# Substitutions in an antibody Fv against a bacterial DNA methyltransferase

A tryptophan projects from a helix of the target, a bacterial DNA methyltransferase, and the heavy-chain loops of the starting antibody Fv gather around its ring. All structures and binding changes here are computed predictions, not laboratory observations.

Target sequence: MAVIQLSPFSKKVIETILKIPKGKVATYKQIAELAGKPQGARGVSWILHSCSTTYKLPWHRVLNSQGRISFEVESRNYREQKKKLEKEGVEFSADGKLDLLKFQWSKRPAKSKSQASKPKMFS

Starting design: VH: QVQLVQSGAEVKKPGSSVKVSCKASGYTLSDYGMNWVRQAPGQGLEYLGIIPSEIGLINYNEKFKGRVTITADKSTSTAYMELSSLRSEDTAVYYCARADYDESSGSLSIDVWGQGTMVTVSS VL: DVVMTQSPLSLPVTLGQPASISCRSSQSVFSGFSPPYAYWFQQRPGQSPRRLIYQNSKLSSGVPDRFSGSGSGTDFTLKISRVEAEDVGVYYCMQDTNGLPTFGQGTKLEIK

The predicted pose of the binder on its target:
Amino acid sequence: MAVIQLSPFSKKVIETILKIPKGKVATYKQIAELAGKPQGARGVSWILHSCSTTYKLPWHRVLNSQGRISFEVESRNYREQKKKLEKEGVEFSADGKLDLLKFQWSKRPAKSKSQASKPKMFS
Amino acid sequence: QVQLVQSGAEVKKPGSSVKVSCKASGYTLSDYGMNWVRQAPGQGLEYLGIIPSEIGLINYNEKFKGRVTITADKSTSTAYMELSSLRSEDTAVYYCARADYDESSGSLSIDVWGQGTMVTVSS
Amino acid sequence: DVVMTQSPLSLPVTLGQPASISCRSSQSVFSGFSPPYAYWFQQRPGQSPRRLIYQNSKLSSGVPDRFSGSGSGTDFTLKISRVEAEDVGVYYCMQDTNGLPTFGQGTKLEIK
């Protein structure tokens, strides 16, 4: 049996991912920044690996800063993620890229900007 | 030349603690995770826990709840596992083993093992 | 938790003959983010484990090509096309679905 011990960063990552709206996406970098570690994008990938099942994360809504799914093209994971996003109305070009200007989740409302957790969240 | 070199064998009394070190060389410790696995004499491999690099998420085997502490020191490139309240059934070889998460496949890889540290718990 | 079940637990083999070890995962439903990969480790007598196979079928550096891995989903297999004396040892499968590795019980391969 497994017991997951979460840091403050890991908790914030999980909470942030759970808030991504249906039909929108977020990048690994965006989530890391919102969780207070701008250089923590790889950590977001580890958390998705370790925690997606346990916390029922909408992991399909997370992709890279190029607007691409990070899994190998044509892999089972790639097809599953793409299918889930398309069911939510997300569109991919023929080369597998989506338009982040159209589909990227807006940052949280002014409260998250005015509360500016980033300046007080030094790594 | 990735290498994991562990501290030497220990003989302990029941109720005491042991702290095993694992010095990493040939790579940057913080870029990878570290697993701790044990093997009682004549028995199979048993997972204790993992500290994924960079994120402060630690995943423990519940069997060891409250008795195992896993840490890492980036400045010395050394990972540690401490097991407290030792019992005779904790007699085992303790291994560290490097882990890497591959985003393109979505897989965790355990690729390099330390030489093992024998811990004997006897009255 | 995910349980990995190996079969057989004891495998006596004649030199030069093939060997096959099965491993089954108790997890039947996958999230898609944590795909069902198997890993295989060899532990020779008196030594640390070493990785033979990762991601179901990929051979680790320095591992002879008489070793192969296959399978997907919940069923995985390690094969040795022709067993050699140096192959004596215990073989473990492993899977990681929630960032917590779980190992099979081990299969002891012996030359009969």

Numbering runs sequentially along each chain, not by an antibody convention. The tryptophan is target Trp46, initially flanked by heavy-chain Ile50, Pro52, Ile55, Tyr101 and Leu108. Heavy-chain Ile58, Tyr60 and Glu62 pair their backbones with the target's N-terminal segment, while light-chain Phe33 lies against target Leu48, His49, Trp59 and Phe71. This design is the first running best.

1. On this prediction, light-chain G32W would make binding weaker. The CDR-L1 glycine hydrogen-bonds through its backbone to target Asn77. Tryptophan trades that bond for contact with target Ser52 and Trp59. Light-chain Phe30 also gains packing, but light-chain Ser34 loses its bond to target His49. The bulky ring probably reshapes the loop at a cost the new packing cannot repay, and glycine stays.

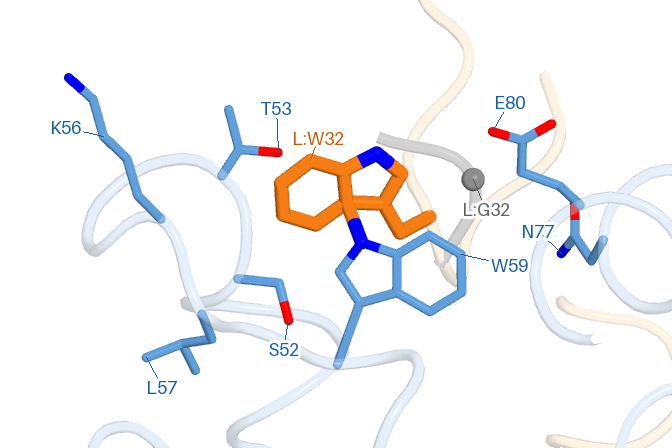
Light-chain G32W, with the old side chain gray, the new one orange, and target residues including Ser52, Trp59 and Asn77 blue. Here and below, any dashes link polar atoms that lie close in one sampled model; only those that persist from model to model count as bonds in the text.

2. For light-chain F33W, the predicted effect on binding is favorable. The larger ring keeps the phenylalanine's partners and reaches target Tyr28, while its backbone bonds to target Asn77. Light-chain Gly32 and Ser34 lose their hydrogen bonds, but heavy-chain Ser105 and Gly106 gain bonds to target Asn77 and His49, respectively. Fuller coverage of this aromatic patch may help here, though the surrounding rearrangement could matter as much. This variant becomes the running best.

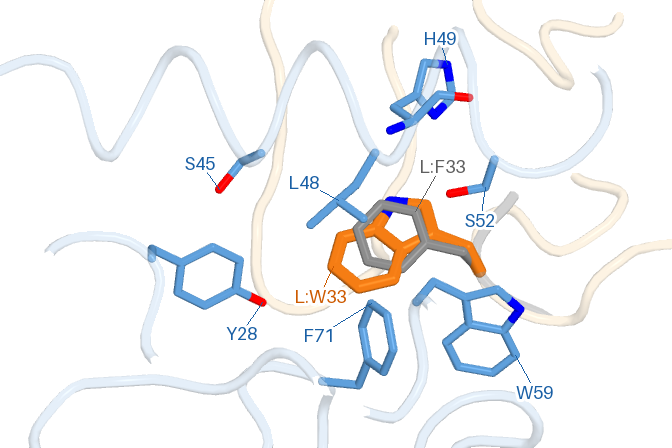
Light-chain F33W among target Tyr28, Leu48, His49, Trp59 and Phe71.

3. It would seem that light-chain P35Y leaves predicted affinity where it was. The CDR-L1 proline rests against target Asn77. Tyrosine keeps that contact and adds target Arg76, and light-chain Gly32 gains a backbone bond to target Glu80. Contacts with such polar residues may be worth little more than the water they displace. Proline is retained.

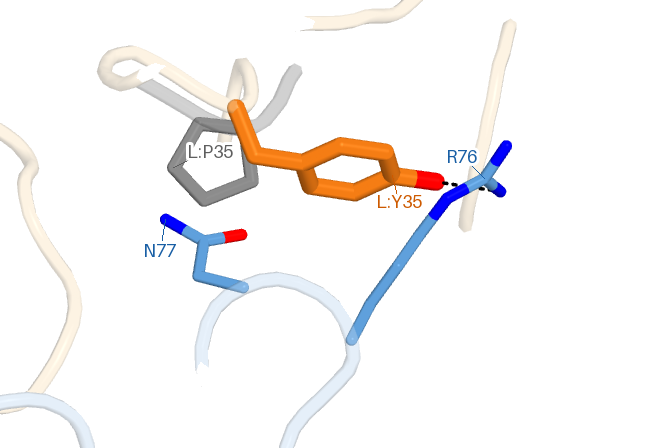
Light-chain P35Y beside target Arg76 and Asn77.

4. Swapping in heavy-chain D100W is expected to leave the Fv a weaker binder. In the running best, this CDR-H3 aspartate forms a salt bridge with target Arg42. Tryptophan finds no lasting partner, and contacts elsewhere with target His49, Thr53 and Asn77 fall away. Exchanging a paired charge for unused bulk is the likely penalty, so aspartate stays.

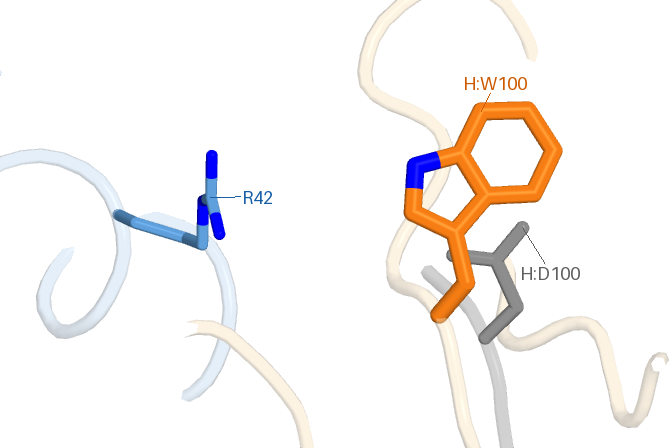
Heavy-chain D100W beside target Arg42.

5. With heavy-chain I55V/light-chain W33F, the binder is predicted to perform like the running best. In CDR-H2, valine keeps target Ser7, Gly43 and Ile47 as partners, gives up Phe9 and Ser10, and picks up Trp46. The restored phenylalanine no longer reaches target Tyr28, and the bonds from heavy-chain Ser105 and Gly106 disappear. The substitutions could each be neutral or could offset one another. The running best is unchanged.

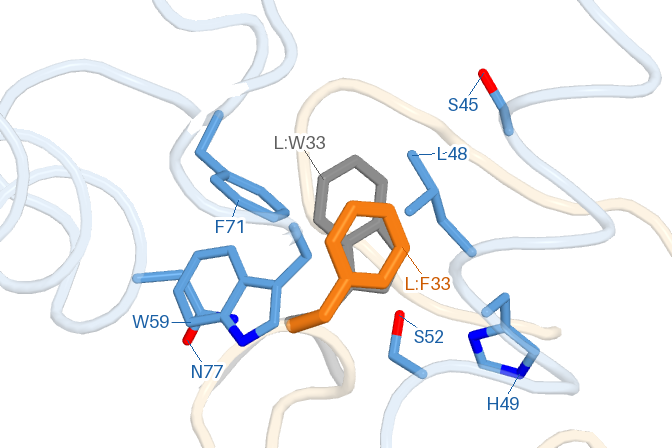
Light-chain W33F among target Leu48, His49, Trp59, Phe71 and Asn77.

6. Next comes heavy-chain L108I, and the result is modelled as a tighter binder than the running best. Both side chains at this CDR-H3 position sit against target Trp46 and His49, and the only contact change is that heavy-chain Tyr101 leaves target His49. The contacts do not explain the gain, although isoleucine, which branches closer to the backbone, might steady the loop. The substitution is carried forward.

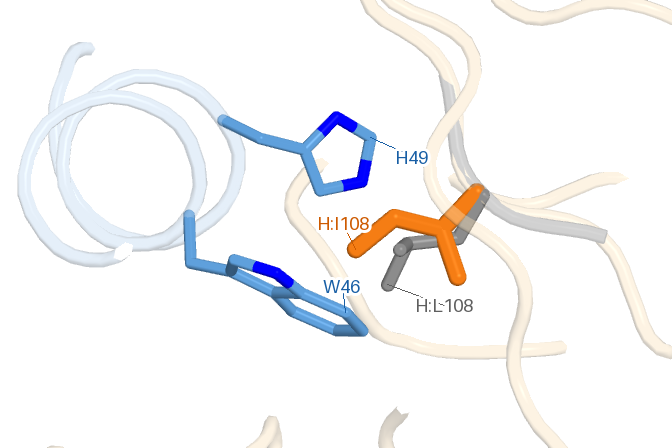
Heavy-chain L108I beside target Trp46 and His49.

7. Heavy-chain E103R would, by this prediction, weaken binding. The CDR-H3 glutamate only grazes target Ser70 and Phe71, whereas arginine lies against target Tyr28 and Ser70 and hydrogen-bonds to target Ser45. These richer contacts do not account for the loss. Reversing the charge near a target rich in lysine and arginine may be costly, as may partly burying it. Glutamate stays.

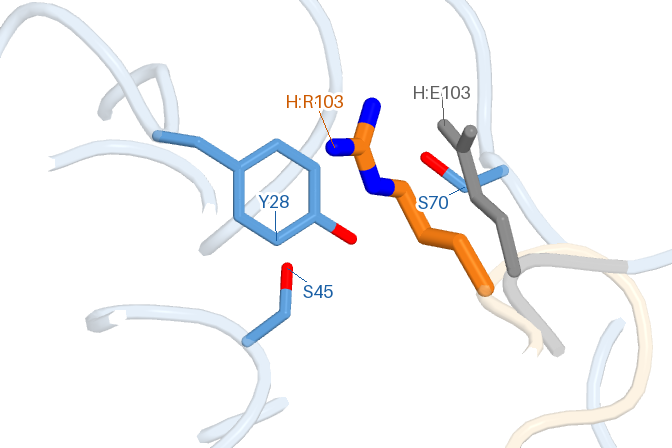
Heavy-chain E103R near target Tyr28, Ser45 and Ser70.

8. The computed effect of heavy-chain P52I/I55V on binding is favorable. Both CDR-H2 positions keep their partners: isoleucine meets target Trp46, and valine touches target Phe9, Gly43 and Ile47 while its backbone bonds to target Ser7 and Ser10. Elsewhere, heavy-chain Glu54 gains a salt bridge with target Arg42, and light-chain Ser31 and Ser34 bond to target Trp59 and His49, respectively. Bonds from heavy-chain Ser105 and Gly106 and light-chain Asn98 are lost. The pair may let the loop settle better against the helix, but neither substitution is tested alone. Both enter the running best.

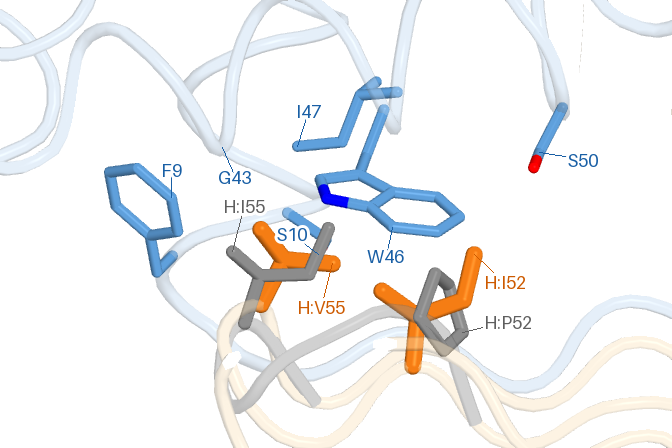
Heavy-chain P52I/I55V near target Phe9, Ser10, Gly43, Trp46 and Ile47.

9. Heavy-chain G33S appears to leave modelled affinity unchanged. The CDR-H1 glycine scarcely meets target Trp46, and serine makes fuller contact with the ring, while light-chain Leu100 loses touch with target Met1. There seems to be room for a small side chain but little reward for this polar one. Glycine is kept.

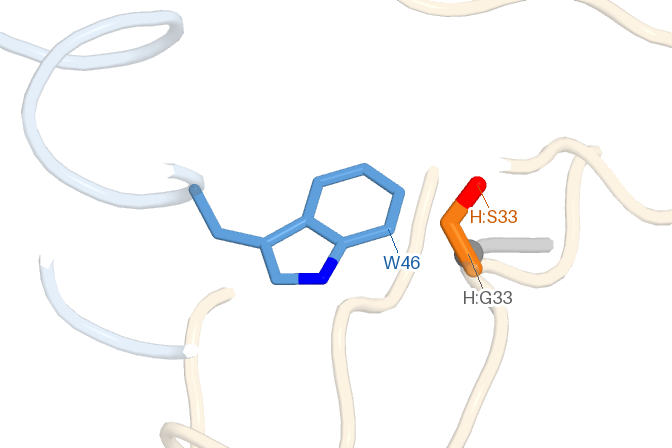
Heavy-chain G33S beside target Trp46.

10. Swapping in light-chain F30H is predicted to give an equally good binder. The CDR-L1 phenylalanine only brushes target Arg76, and histidine is similarly tentative with target Arg76 and Glu80. The position probably lies too near the rim for the ring's polarity to matter. The variant is set aside.

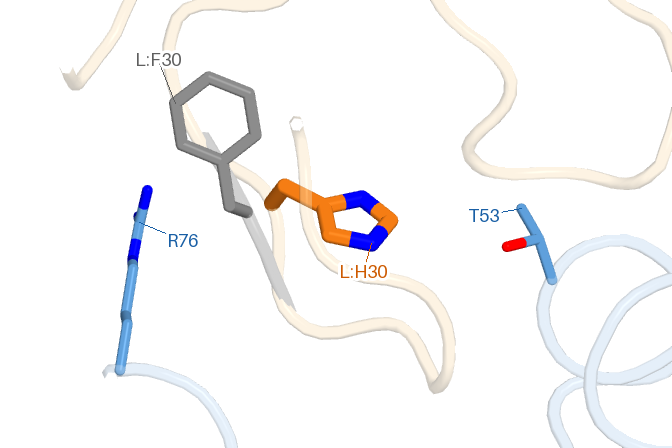
Light-chain F30H near target Thr53 and Arg76.

11. Assessed alone, light-chain W33F performs like the running best in the prediction. Phenylalanine loses target Tyr28 but keeps the rest of the patch and the backbone bond to target Asn77. The salt bridge from heavy-chain Glu54 also lapses. Compared with variant 2, this suggests that tryptophan's advantage depends on the surrounding sequence, and that either ring now suffices. Tryptophan remains in the running best.

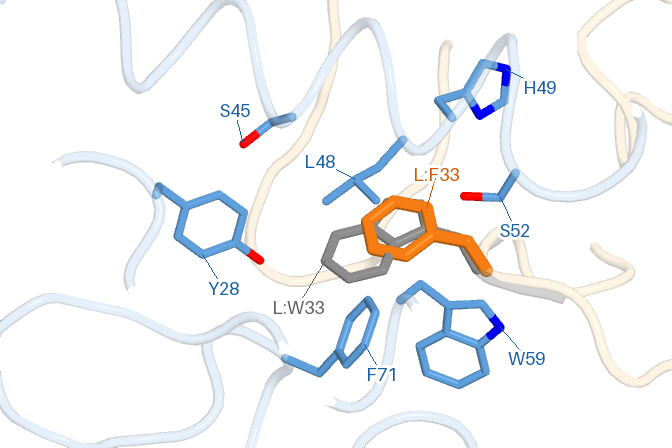
Light-chain W33F among target Tyr28, Leu48, His49, Trp59 and Phe71.

12. The pair under evaluation is heavy-chain Y101E/light-chain G99M, and it yields a looser predicted binder than the running best. The CDR-H3 tyrosine lies against target Ser45 and Trp46; glutamate hydrogen-bonds to the former and still touches the latter. In CDR-L3, methionine presses on target His49 and Ser50, which glycine hardly reaches. Despite some new heavy-chain contacts, light-chain Ser34 and Asp96 lose their bonds to target His49, and light-chain Ser31 loses its bond to target Trp59. A charge beside target Trp46, crowding at target His49, or both could be responsible. Neither substitution is kept.

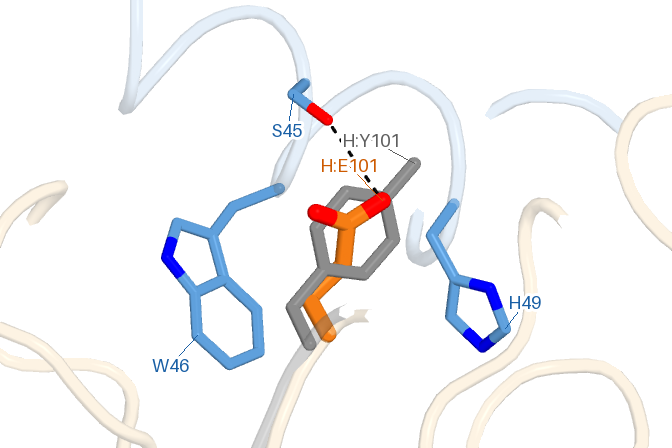
Heavy-chain Y101E beside target Ser45, Trp46 and His49.

13. On this prediction, light-chain F30H/L100R would make no difference to binding. Histidine, like the phenylalanine it replaces, only skims the target. The CDR-L3 leucine covers target Met1 and Ala2, whereas arginine holds no stable contact. Heavy-chain Ser105 regains its bond to target Asn77, so the lost packing may be either minor or compensated. The running best stands.

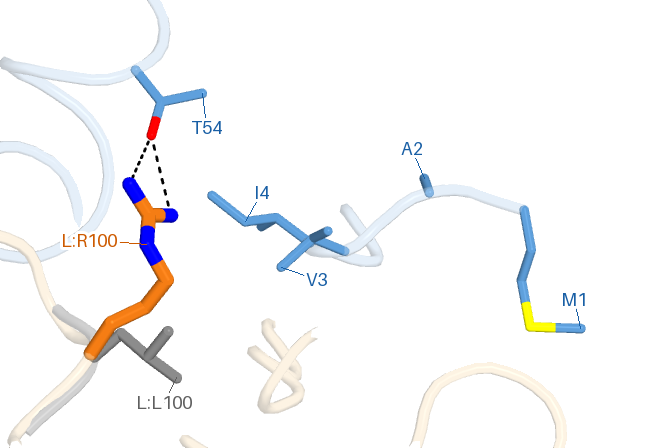
Light-chain L100R near target Met1, Ala2, Val3, Ile4 and Thr54.

14. For heavy-chain S104R/light-chain L100R, the computed effect on binding is neutral. The CDR-H3 arginine preserves serine's backbone pairing with target Glu72 and adds packing there, without a salt bridge. The light-chain arginine again abandons target Met1 and Ala2, just brushing target Thr54, and some hydrogen bonds shift elsewhere. Backbone pairing can survive a change of side chain, which may explain the tolerance in CDR-H3. Neither substitution is adopted.

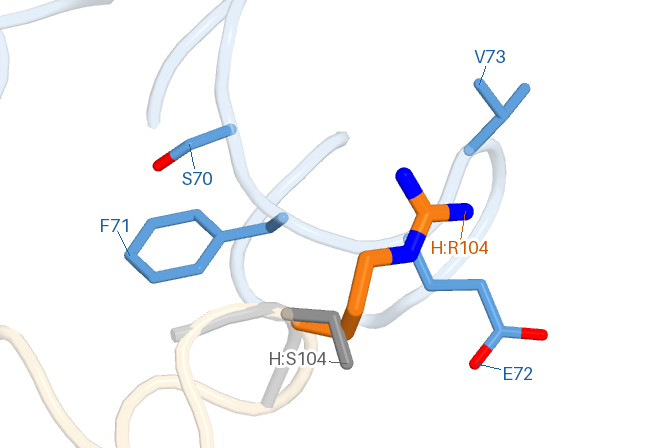
Heavy-chain S104R beside target Ser70, Phe71, Glu72 and Val73.

The overall best is variant 8, which carries heavy-chain P52I/I55V/L108I and light-chain F33W and is predicted to bind far better than the starting design.

Final design: VH: QVQLVQSGAEVKKPGSSVKVSCKASGYTLSDYGMNWVRQAPGQGLEYLGIIISEVGLINYNEKFKGRVTITADKSTSTAYMELSSLRSEDTAVYYCARADYDESSGSISIDVWGQGTMVTVSS VL: DVVMTQSPLSLPVTLGQPASISCRSSQSVFSGWSPPYAYWFQQRPGQSPRRLIYQNSKLSSGVPDRFSGSGSGTDFTLKISRVEAEDVGVYYCMQDTNGLPTFGQGTKLEIK

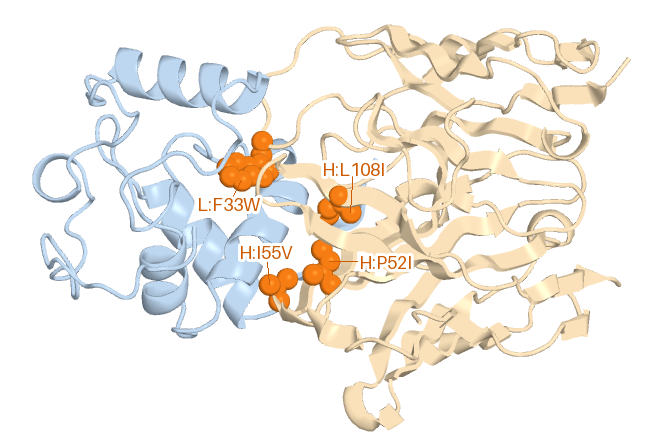
The whole final complex, with the target pale blue, the binder pale orange, and side chains that differ from the start as orange spheres.

The predictions favor a hydrophobic surround for target Trp46 and its helix, with branched aliphatic side chains at heavy-chain Ile52, Val55 and Ile108, alongside heavy-chain Ala99 and Tyr101. The patch around target Leu48, Trp59 and Phe71 suits an aromatic ring at light-chain position 33, where tryptophan and phenylalanine serve about equally in the final setting. The best model also retains the backbone pairing of heavy-chain residues 56 to 62 with the target's N-terminal segment, acidic heavy-chain Asp31, Glu54 and Asp100 near target Arg42, and hydrogen bonds from light-chain Ser34 and Asp96 to target His49.

The predictions disfavor tryptophan in place of light-chain Gly32 or heavy-chain Asp100, arginine in place of heavy-chain Glu103, and the combination heavy-chain Y101E/light-chain G99M. The changes tried at light-chain positions 30, 35 and 100 offer little. In these models, the target rewards modest refinement of hydrophobic side chains already in the interface more than large new ones that simply touch more of its surface.